The starting design was a 124-residue nanobody directed at the ribosomal subunit interface protein from Bacteroidota.

Target sequence: MKIQFNTDKNIEGHERLETYFTAELEKSLARFEDKITRFEVHLGDENSAKSGVDDKRCVIEARPAGLQPIAVTAHADSIEKAFFLAADKIKSAMTTVFEKQKAH

Starting design: EVQLVESGGGVVQPGGSLRLSCAASGFTVRHEAMEWVRQAPGKGPEWVSSIFARTGTILYADSVKGRFTISRDNSKNTLYLQMNSLRPEDTALYYCARGLAFDGSAIFRGGYYSSQGTLVTVSS

In silico complex, binder last:
């Protein structure tokens, strides 16, 4: 399973984030492994100048073989929470897409 | 209001041990990724260890593996760092951080983590 990470800034020490989140996505999305070309994960901080609630953002994009890409966005007050909300959303979206393909 | 208060630093001999504490209020430690970060004099921040909320997964920097242990006590809403076999290069101001704070300073400078740190000095 190919997972590509993109952050707002490429800084030393981000390897721990990629190590952890990659492992968790692989576990959560394992049943889709043969149907997805890659996942792209985008992590960011929205608007710290205005000090908003839920200012961390995670976007996960799935690229299914032979289908249009599926993308979800989640916001939370921490990066880990935003990531897992997005992971739950992409899992649900992909389940819906592939259940429709199974319907006869 | 989110607050983090570190304690347990001090002066120790090489080979000694210390246990750092980070008392948290305004959020539940069990529900957050928590990290230890240190800053030696004249250097930038160095990530030390993380414990992730969803899975309880623990990671350490290579420089501290086998010597340091991160843990938490959810009944006291407190994060710990047990530091054994201390070396002079472990001398630093130690901070606990809520979330994933070691990504380039914006979180430290004005983010959700207000922290004074606790000083550890390892010298003979």
């Amino acid at each position: 399973m190919k997972i590509q990470f993109n952050t707002d800034k490429n800084i030393e020490g981000h390897e721990r984030l990629e190590t952890y989140f990659t492992a968790e996505l692989e576990k959560s999305l394992a049943r889709f492994e043969d149907k997805i070309t890659r996942f792209e994960v985008h992590l960011g901080d929205e608007n710290s100048a205005k000090s908003g609630v839920d200012d961390k953002r995670c976007v996960i994009e799935a690229r299914p073989a032979g289908l249009q890409p599926i993308a979800v966005t989640a916001h939370a007050d921490s990066i880990e929470k935003a990531f897992f909300l997005a992971a739950d959303k992409i899992k649900s979206a992909m389940t819906t897409v592939f259940e429709k393909q199974k319907a006869h | 209001e989110v607050q983090l208060v570190e304690s347990g630093g001090g002066v120790v001999q090489p080979g000694g041990s210390l246990r750092l504490s980070c008392a948290a209020s305004g959020f539940t430690v069990r529900h957050e990724a928590m990290e230890w970060v240190r800053q030696a004099p004249g250097k930038g921040p160095e990530w030390v260890s993380s414990i992730f909320a969803r899975t309880g997964t623990i990671l350490y920097a290579d420089s501290v593996k086998g010597r340091f242990t991160i843990s938490r006590d959810n009944s006291k809403n407190t994060l710990y760092l047990q530091m054994n076999s201390l070396r002079p290069e472990d001398t630093a101001l130690y901070y606990c951080a809520r979330g994933l704070a070691f990504d380039g300073s914006a979180i430290f400078r004005g983010g959700y983590y207000s922290s004074q740190g606790t000083l550890v000095t390892v010298s003979s």

All structures were computed, and each effect came from comparing predicted interfaces, with nothing measured. Residues are numbered sequentially along each chain, without an antibody numbering scheme.

The nanobody sat against a helical face of the target. From its second binding loop, CDR2, Phe52 lay against target Tyr20 and Glu80, while the backbones of Ala53 and Arg54 hydrogen-bonded to that glutamate. From CDR3, Leu100 touched target Leu17, Phe21 and Ile79, and Phe102 rested on target Gly13 and Arg16. In the binder's framework, Glu35 formed a salt bridge with the same arginine, and Trp47 packed against it. Each variant was made from the best design at that point, called the parent sequence, and compared with it.

## Variant 1: R54Y

Bearing the R54Y substitution in CDR2, the binder was predicted to bind the target less strongly. Arg54 had lain against target Phe84 while its backbone bonded to Glu80. Tyrosine kept both interactions and added packing against Glu80 and Lys81 on the same target helix, but the pose shifted. That movement, or the loss of a positive charge near the glutamate, may have outweighed the added packing. Arg54 stayed.

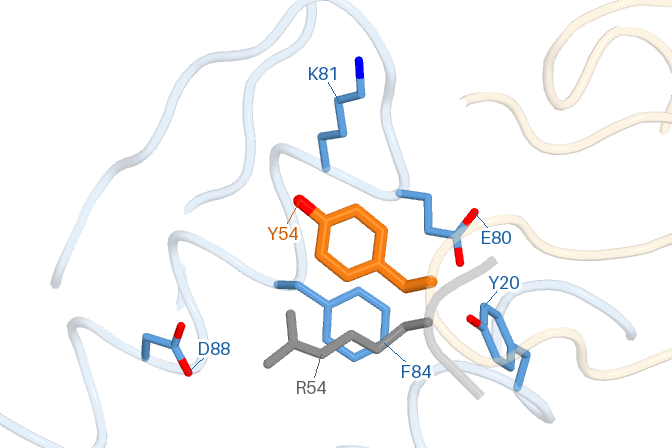
R54Y beside target Tyr20, Glu80, Lys81, Phe84 and Asp88, with the old side chain in gray, the new one in orange and target residues in blue. Here and below, any dashes link polar atoms that lie close in one sampled model; a bond that most other predictions lack is treated as absent in the text.

## Variant 2: A101P

With A101P in CDR3, predicted affinity remained about that of the parent sequence. Neither alanine nor proline made a consistent contact with the target. Proline restricts the backbone, but in this sequence the restriction brought no evident benefit, and the substitution was not taken up.

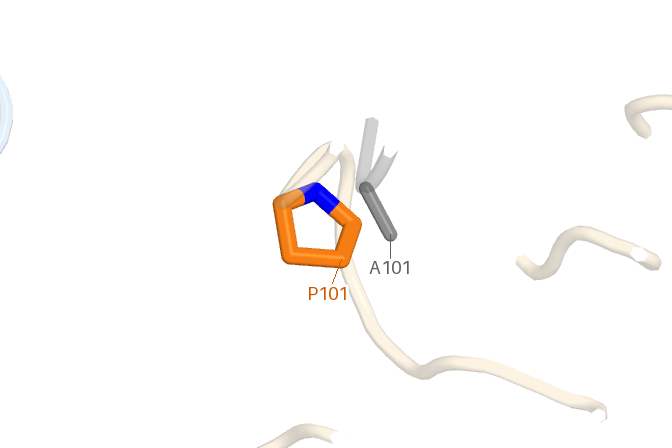
A101P, with no target residue near enough to be drawn.

## Variant 3: G104L

For G104L, also in CDR3, the prediction was improved binding relative to the parent sequence. Glycine had only grazed target Ile11. Leucine packed against target Glu12, Gly13 and Arg16, where a loop runs into a helix, and formed a main-chain hydrogen bond with the backbone of Glu12.

The pose shifted as well. The backbone of binder Ala101 now bonded to target Arg16, and binder Phe102 reached target Thr7 and Ile11. CDR2 gave some ground, as Phe52 and Ala53 lost their contacts with target Glu80 and Thr55 stopped packing against target Tyr20. A sizeable uncharged side chain probably covered surface that glycine could not, although the wider rearrangement may have contributed. G104L was carried forward.

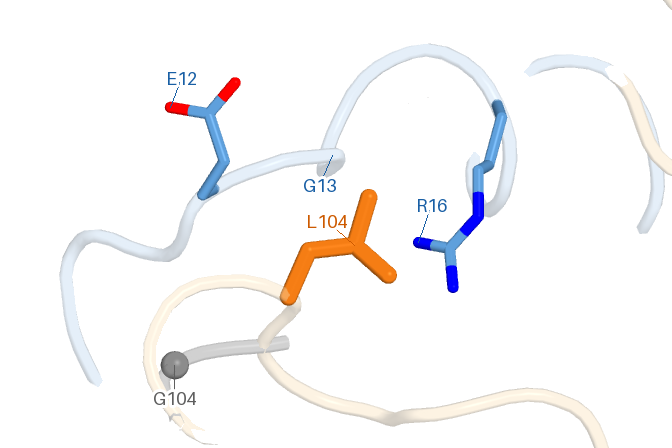
G104L with target Glu12, Gly13 and Arg16, the old binder superimposed on the new pose.

## Variant 4: R109E

Carrying R109E, the binder was expected to bind with essentially unchanged strength. This position, later in CDR3, had no lasting contact with the target as either arginine or glutamate, which may explain why even a charge reversal mattered so little. The parent sequence kept Arg109.

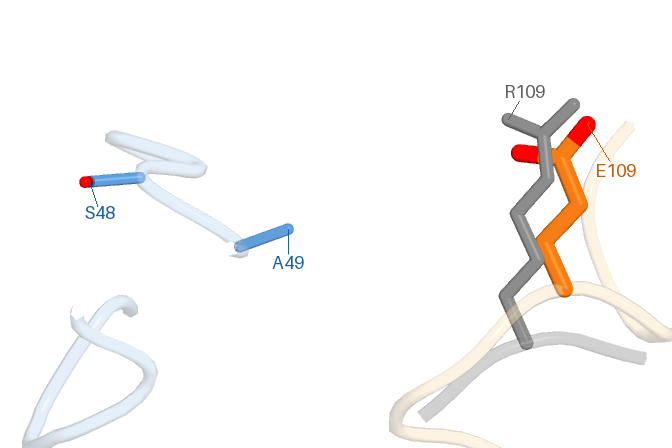
R109E, shown with target Ser48 and Ala49.

## Variant 5: F102L

With F102L in CDR3, modelled affinity improved over the parent sequence. Phenylalanine had touched target Thr7, Ile11, Leu43, Gly44, Asp45, Lys56 and Ile79. Leucine had a smaller footprint, confined to the target strand from Leu43 to Asp45 and the helical Ile79. Meanwhile, binder Phe52 and Ala53 recovered their contacts with target Glu80.

Leucine is hydrophobic but less bulky than phenylalanine, and it may have fitted this site in a way that let CDR2 settle back. Touching more residues does not necessarily mean fitting better. F102L joined G104L in the parent sequence.

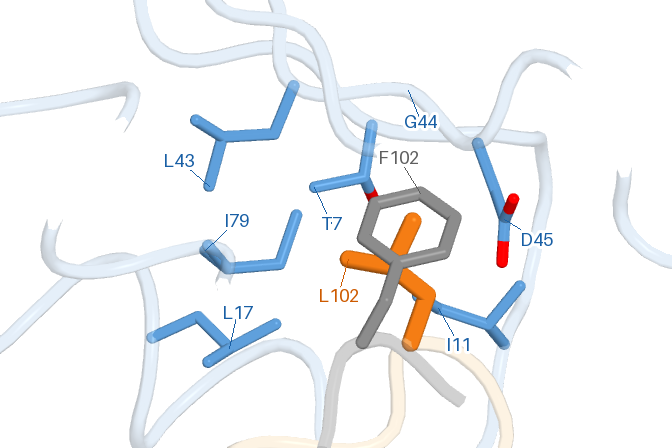
F102L among target Thr7, Ile11, Leu17, Leu43, Gly44, Asp45 and Ile79.

## Variant 6: L104D

For L104D, computed binding weakened relative to the parent sequence. Leucine's packing against target Glu12 and Gly13 disappeared, and aspartate placed a negative charge close to that glutamate. Binder Arg109 also came near target Lys9, another pairing of like charges. Lost packing and electrostatic repulsion were both plausible causes, and Leu104 was retained.

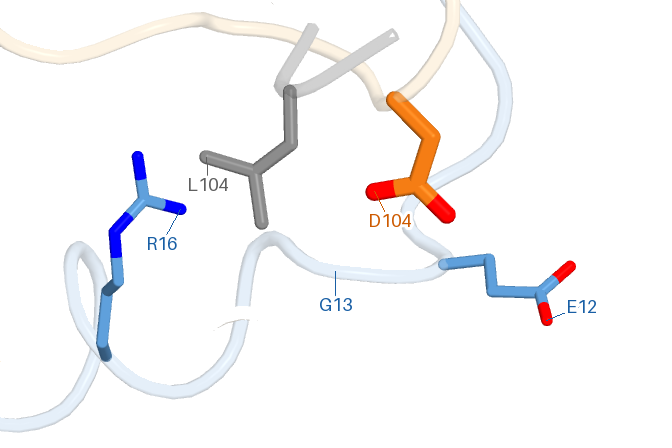
L104D next to target Glu12, Gly13 and Arg16.

## Variant 7: V29I

Bearing V29I in CDR1, the binder was predicted to hold the target about as strongly as before. Isoleucine is only one carbon larger than valine, and neither engaged the target consistently, so the extra bulk apparently had nothing to act on. Val29 stayed.

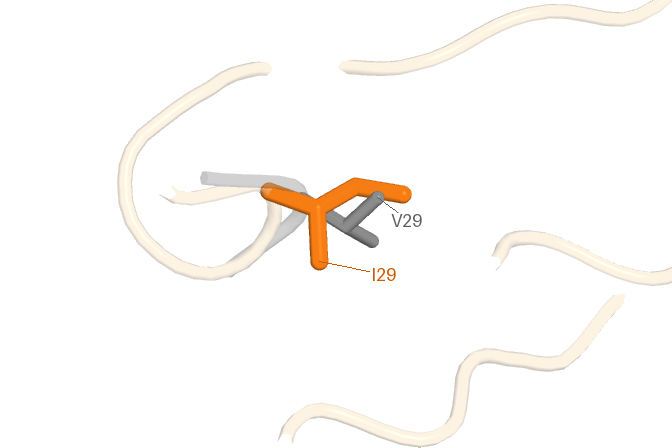
V29I, with no target residue within drawing distance.

## Variant 8: A101T

After the A101T substitution, expected affinity stayed level with the parent sequence. This CDR3 residue bonded to target Arg16 through its backbone, and threonine preserved that bond. Its hydroxyl and methyl groups found no further partner on the target, and the variant was set aside.

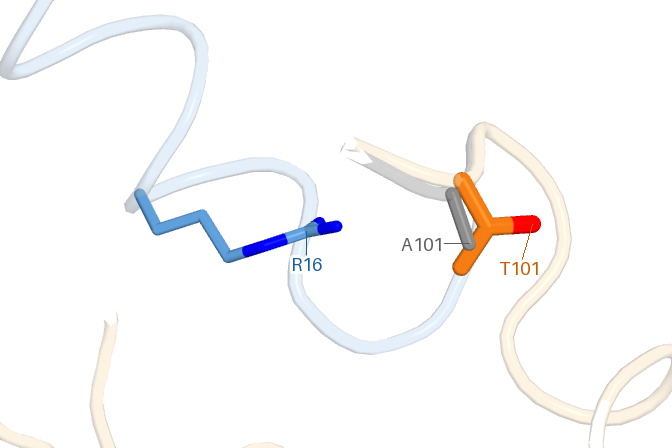
A101T beside target Arg16.

## Variant 9: A101P

For A101P, now made alongside Leu102 and Leu104, the prediction was stronger binding than the parent sequence. Proline kept the backbone hydrogen bond to target Arg16, which is possible because its carbonyl can still accept one. Elsewhere, binder framework residue Pro45 gained packing against target Glu12.

The local contacts did not explain the gain. One possibility is that proline held the remodelled CDR3 in a suitable shape, as alanine and threonine could not. The same substitution had been neutral in the starting design, so its value depended on the surrounding sequence. A101P was carried forward.

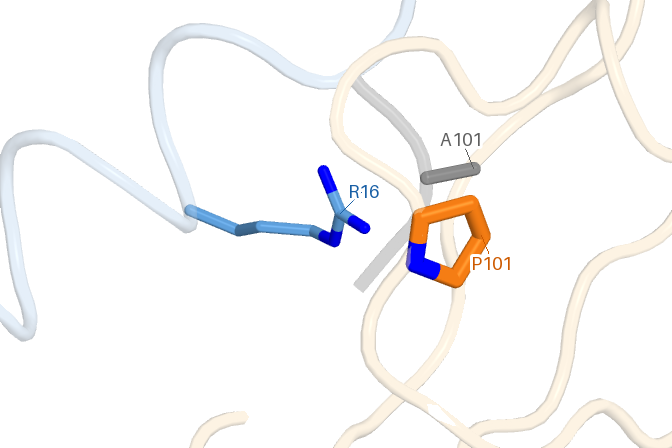
A101P beside target Arg16.

## Variant 10: D103N

Carrying D103N in CDR3, the binder showed little change in modelled binding strength. Aspartate had packed against target Ile11 and hydrogen-bonded to the backbone of target Glu12. Asparagine, similar in shape but neutral, kept the packing and lost the bond. Neither the charge nor that bond seemed essential, but with nothing gained, Asp103 remained.

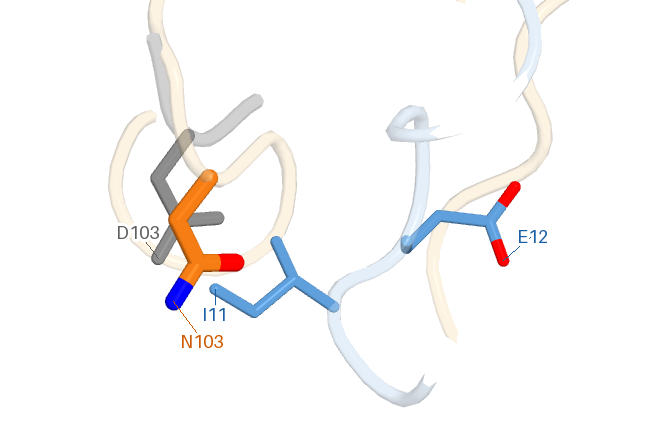
D103N with target Ile11 and Glu12.

## Variant 11: F52R

With F52R in CDR2, predicted affinity fell far below that of the parent sequence. Phenylalanine had rested against target Tyr20 and Glu80, spanning two helices. The arginine variant could not be placed reliably on the target, so there were no new contacts to interpret. Although arginine might seem a natural partner for a glutamate, the result suggested that this site preferred an aromatic ring. Phe52 was kept.

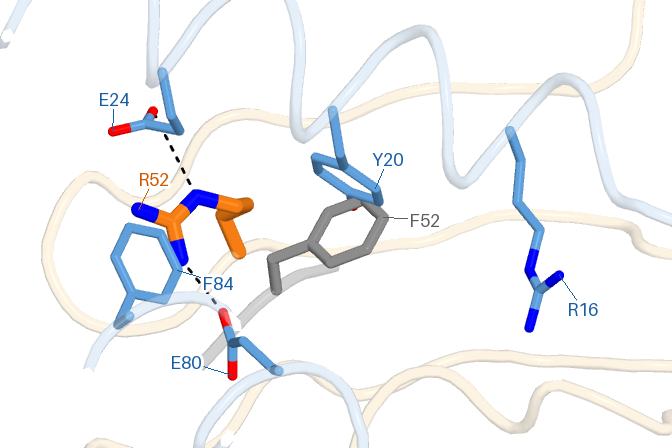
F52R, drawn with target Arg16, Tyr20, Glu24, Glu80 and Phe84.

## Variant 12: F52N

For F52N, computed binding was much weaker than for the parent sequence. Asparagine formed hydrogen bonds with target Tyr20 and Glu80 and packed against Tyr20 and Phe84. Around it, binder Thr55 switched its hydrogen bond from target Tyr20 to Glu24, and binder Leu100 reached target Tyr20. Binder Arg54, however, lost both its backbone bond and its packing with target Glu80.

Polar groups must shed water to pair at an interface, so new hydrogen bonds often yield little net benefit. As with arginine, losing the hydrophobic ring was the likely problem, and Phe52 again stayed.

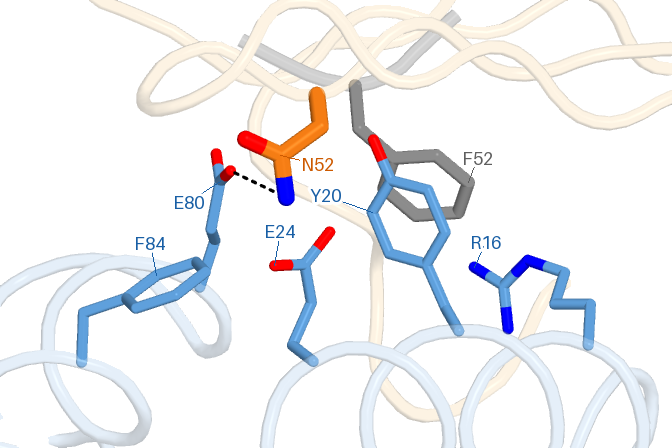
F52N amid target Arg16, Tyr20, Glu24, Glu80 and Phe84.

## Variant 13: Y113R

Bearing Y113R at the end of CDR3, the binder was expected to bind about as well as the parent sequence. Tyrosine had only brushed target Ser51, and arginine made no persistent contact. Binder Trp47 and Leu59 gained packing against target Glu15 and Arg16 respectively, while binder Leu104 lost touch with target Gly13. The position appeared peripheral, and Tyr113 was retained.

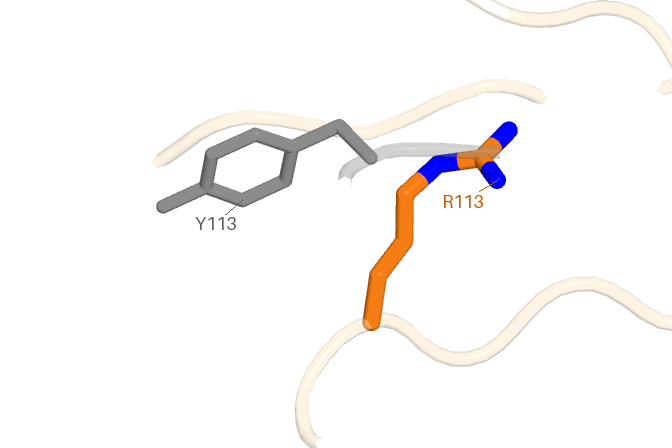
Y113R, with the old binder superimposed on the new pose and no target residue close enough to show.

## Variant 14: A53L

With A53L in CDR2, modelled affinity was essentially preserved. Both residues bonded to target Glu80 through the backbone, which probably made the side chain less important. Leucine added no packing of its own, and neighbouring Phe52 lost its contact with that glutamate at no evident cost. Ala53 remained.

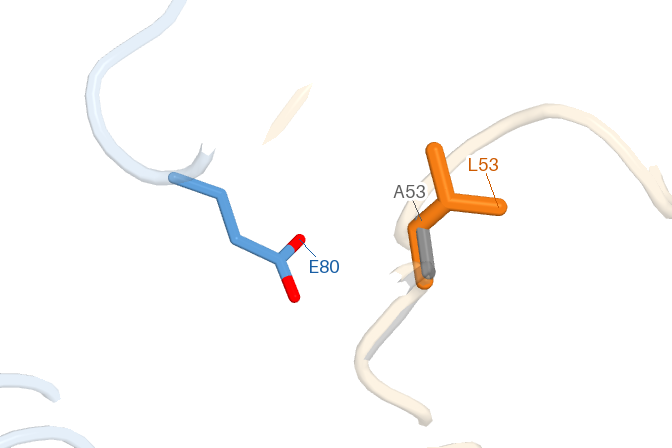
A53L next to target Glu80.

## Variant 15: L104Y

For L104Y, the prediction was binding comparable to the parent sequence. Tyrosine still packed against target Glu12 and Arg16 and added a hydrogen bond to the arginine, but it lacked leucine's contact with Gly13 and backbone bond with Glu12.

In the binder's framework, Trp47 gained contacts with target Glu12 and Glu15, and Leu59 with target Arg16. Binder Pro45, Arg54 and Asp103 lost packing against target Glu12, Glu80 and Ile11 respectively. The exchanges seemed to balance, consistent with a position that suited large uncharged residues better than glycine or aspartate. Leu104 stayed.

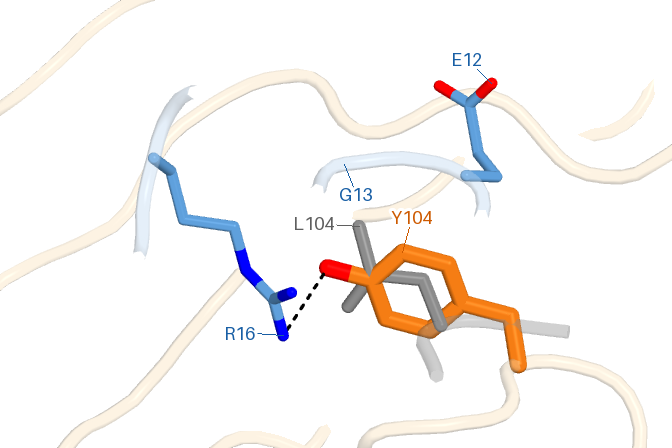
L104Y alongside target Glu12, Gly13 and Arg16.

## Variant 16: A106R

Carrying A106R in CDR3, the binder was predicted to bind with much the same strength. Neither residue held a contact with the target. Binder Trp47 gained a backbone bond to target Glu12 and binder Leu59 met target Arg16, while binder Pro45 and Leu104 lost packing against target Glu12 and Gly13 respectively. These adjustments brought no net advantage, and Ala106 was kept.

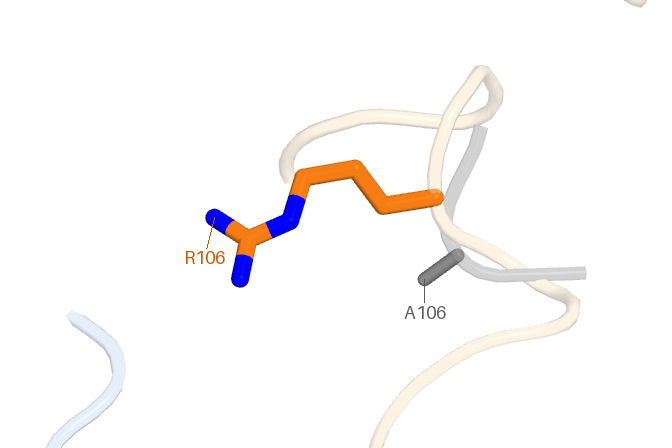
A106R, with no target residue near enough to appear.

## The final design

The best design combined G104L, F102L and A101P. Its predicted binding was far better than that of the starting design, although confidence in the modelled interface was only moderate.

Final sequence: EVQLVESGGGVVQPGGSLRLSCAASGFTVRHEAMEWVRQAPGKGPEWVSSIFARTGTILYADSVKGRFTISRDNSKNTLYLQMNSLRPEDTALYYCARGLPLDLSAIFRGGYYSSQGTLVTVSS

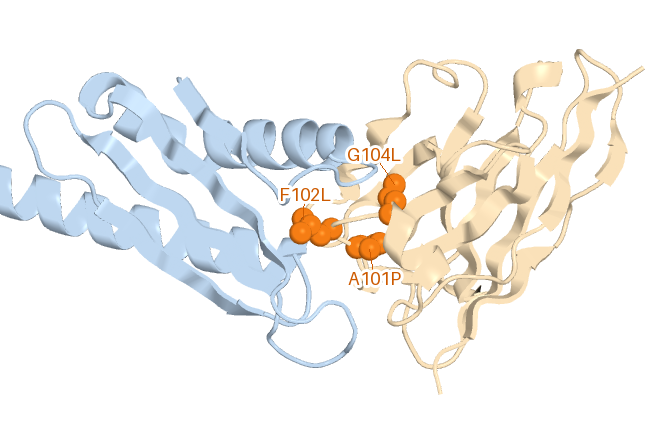
The whole final complex, with the target in pale blue, the binder in pale orange and the side chains that differ from the start as orange spheres.

## What this target wants from a binder

The predictions favored an interface carried by CDR2 and CDR3, supported by framework Glu35 and Trp47 at target Arg16. In CDR2, they favored aromatic Phe52 against target Tyr20, backbone hydrogen bonds from positions 53 and 54 to target Glu80, and arginine over tyrosine at 54.

In CDR3, Leu100 covered target Leu17, Phe21 and Ile79, though it was never varied. The predictions favored leucine over phenylalanine at 102, against the target's Leu43 to Asp45 strand, and a large uncharged residue, leucine or tyrosine, at 104 beside target Glu12 and Arg16. With leucines at 102 and 104, they also favored proline at 101.

The substitutions tried at binder positions 29, 53, 103, 106, 109 and 113 made little difference. The predictions argued against a negative charge at 104, next to target Glu12, and most strongly against exchanging the ring of binder Phe52 for a polar or charged side chain.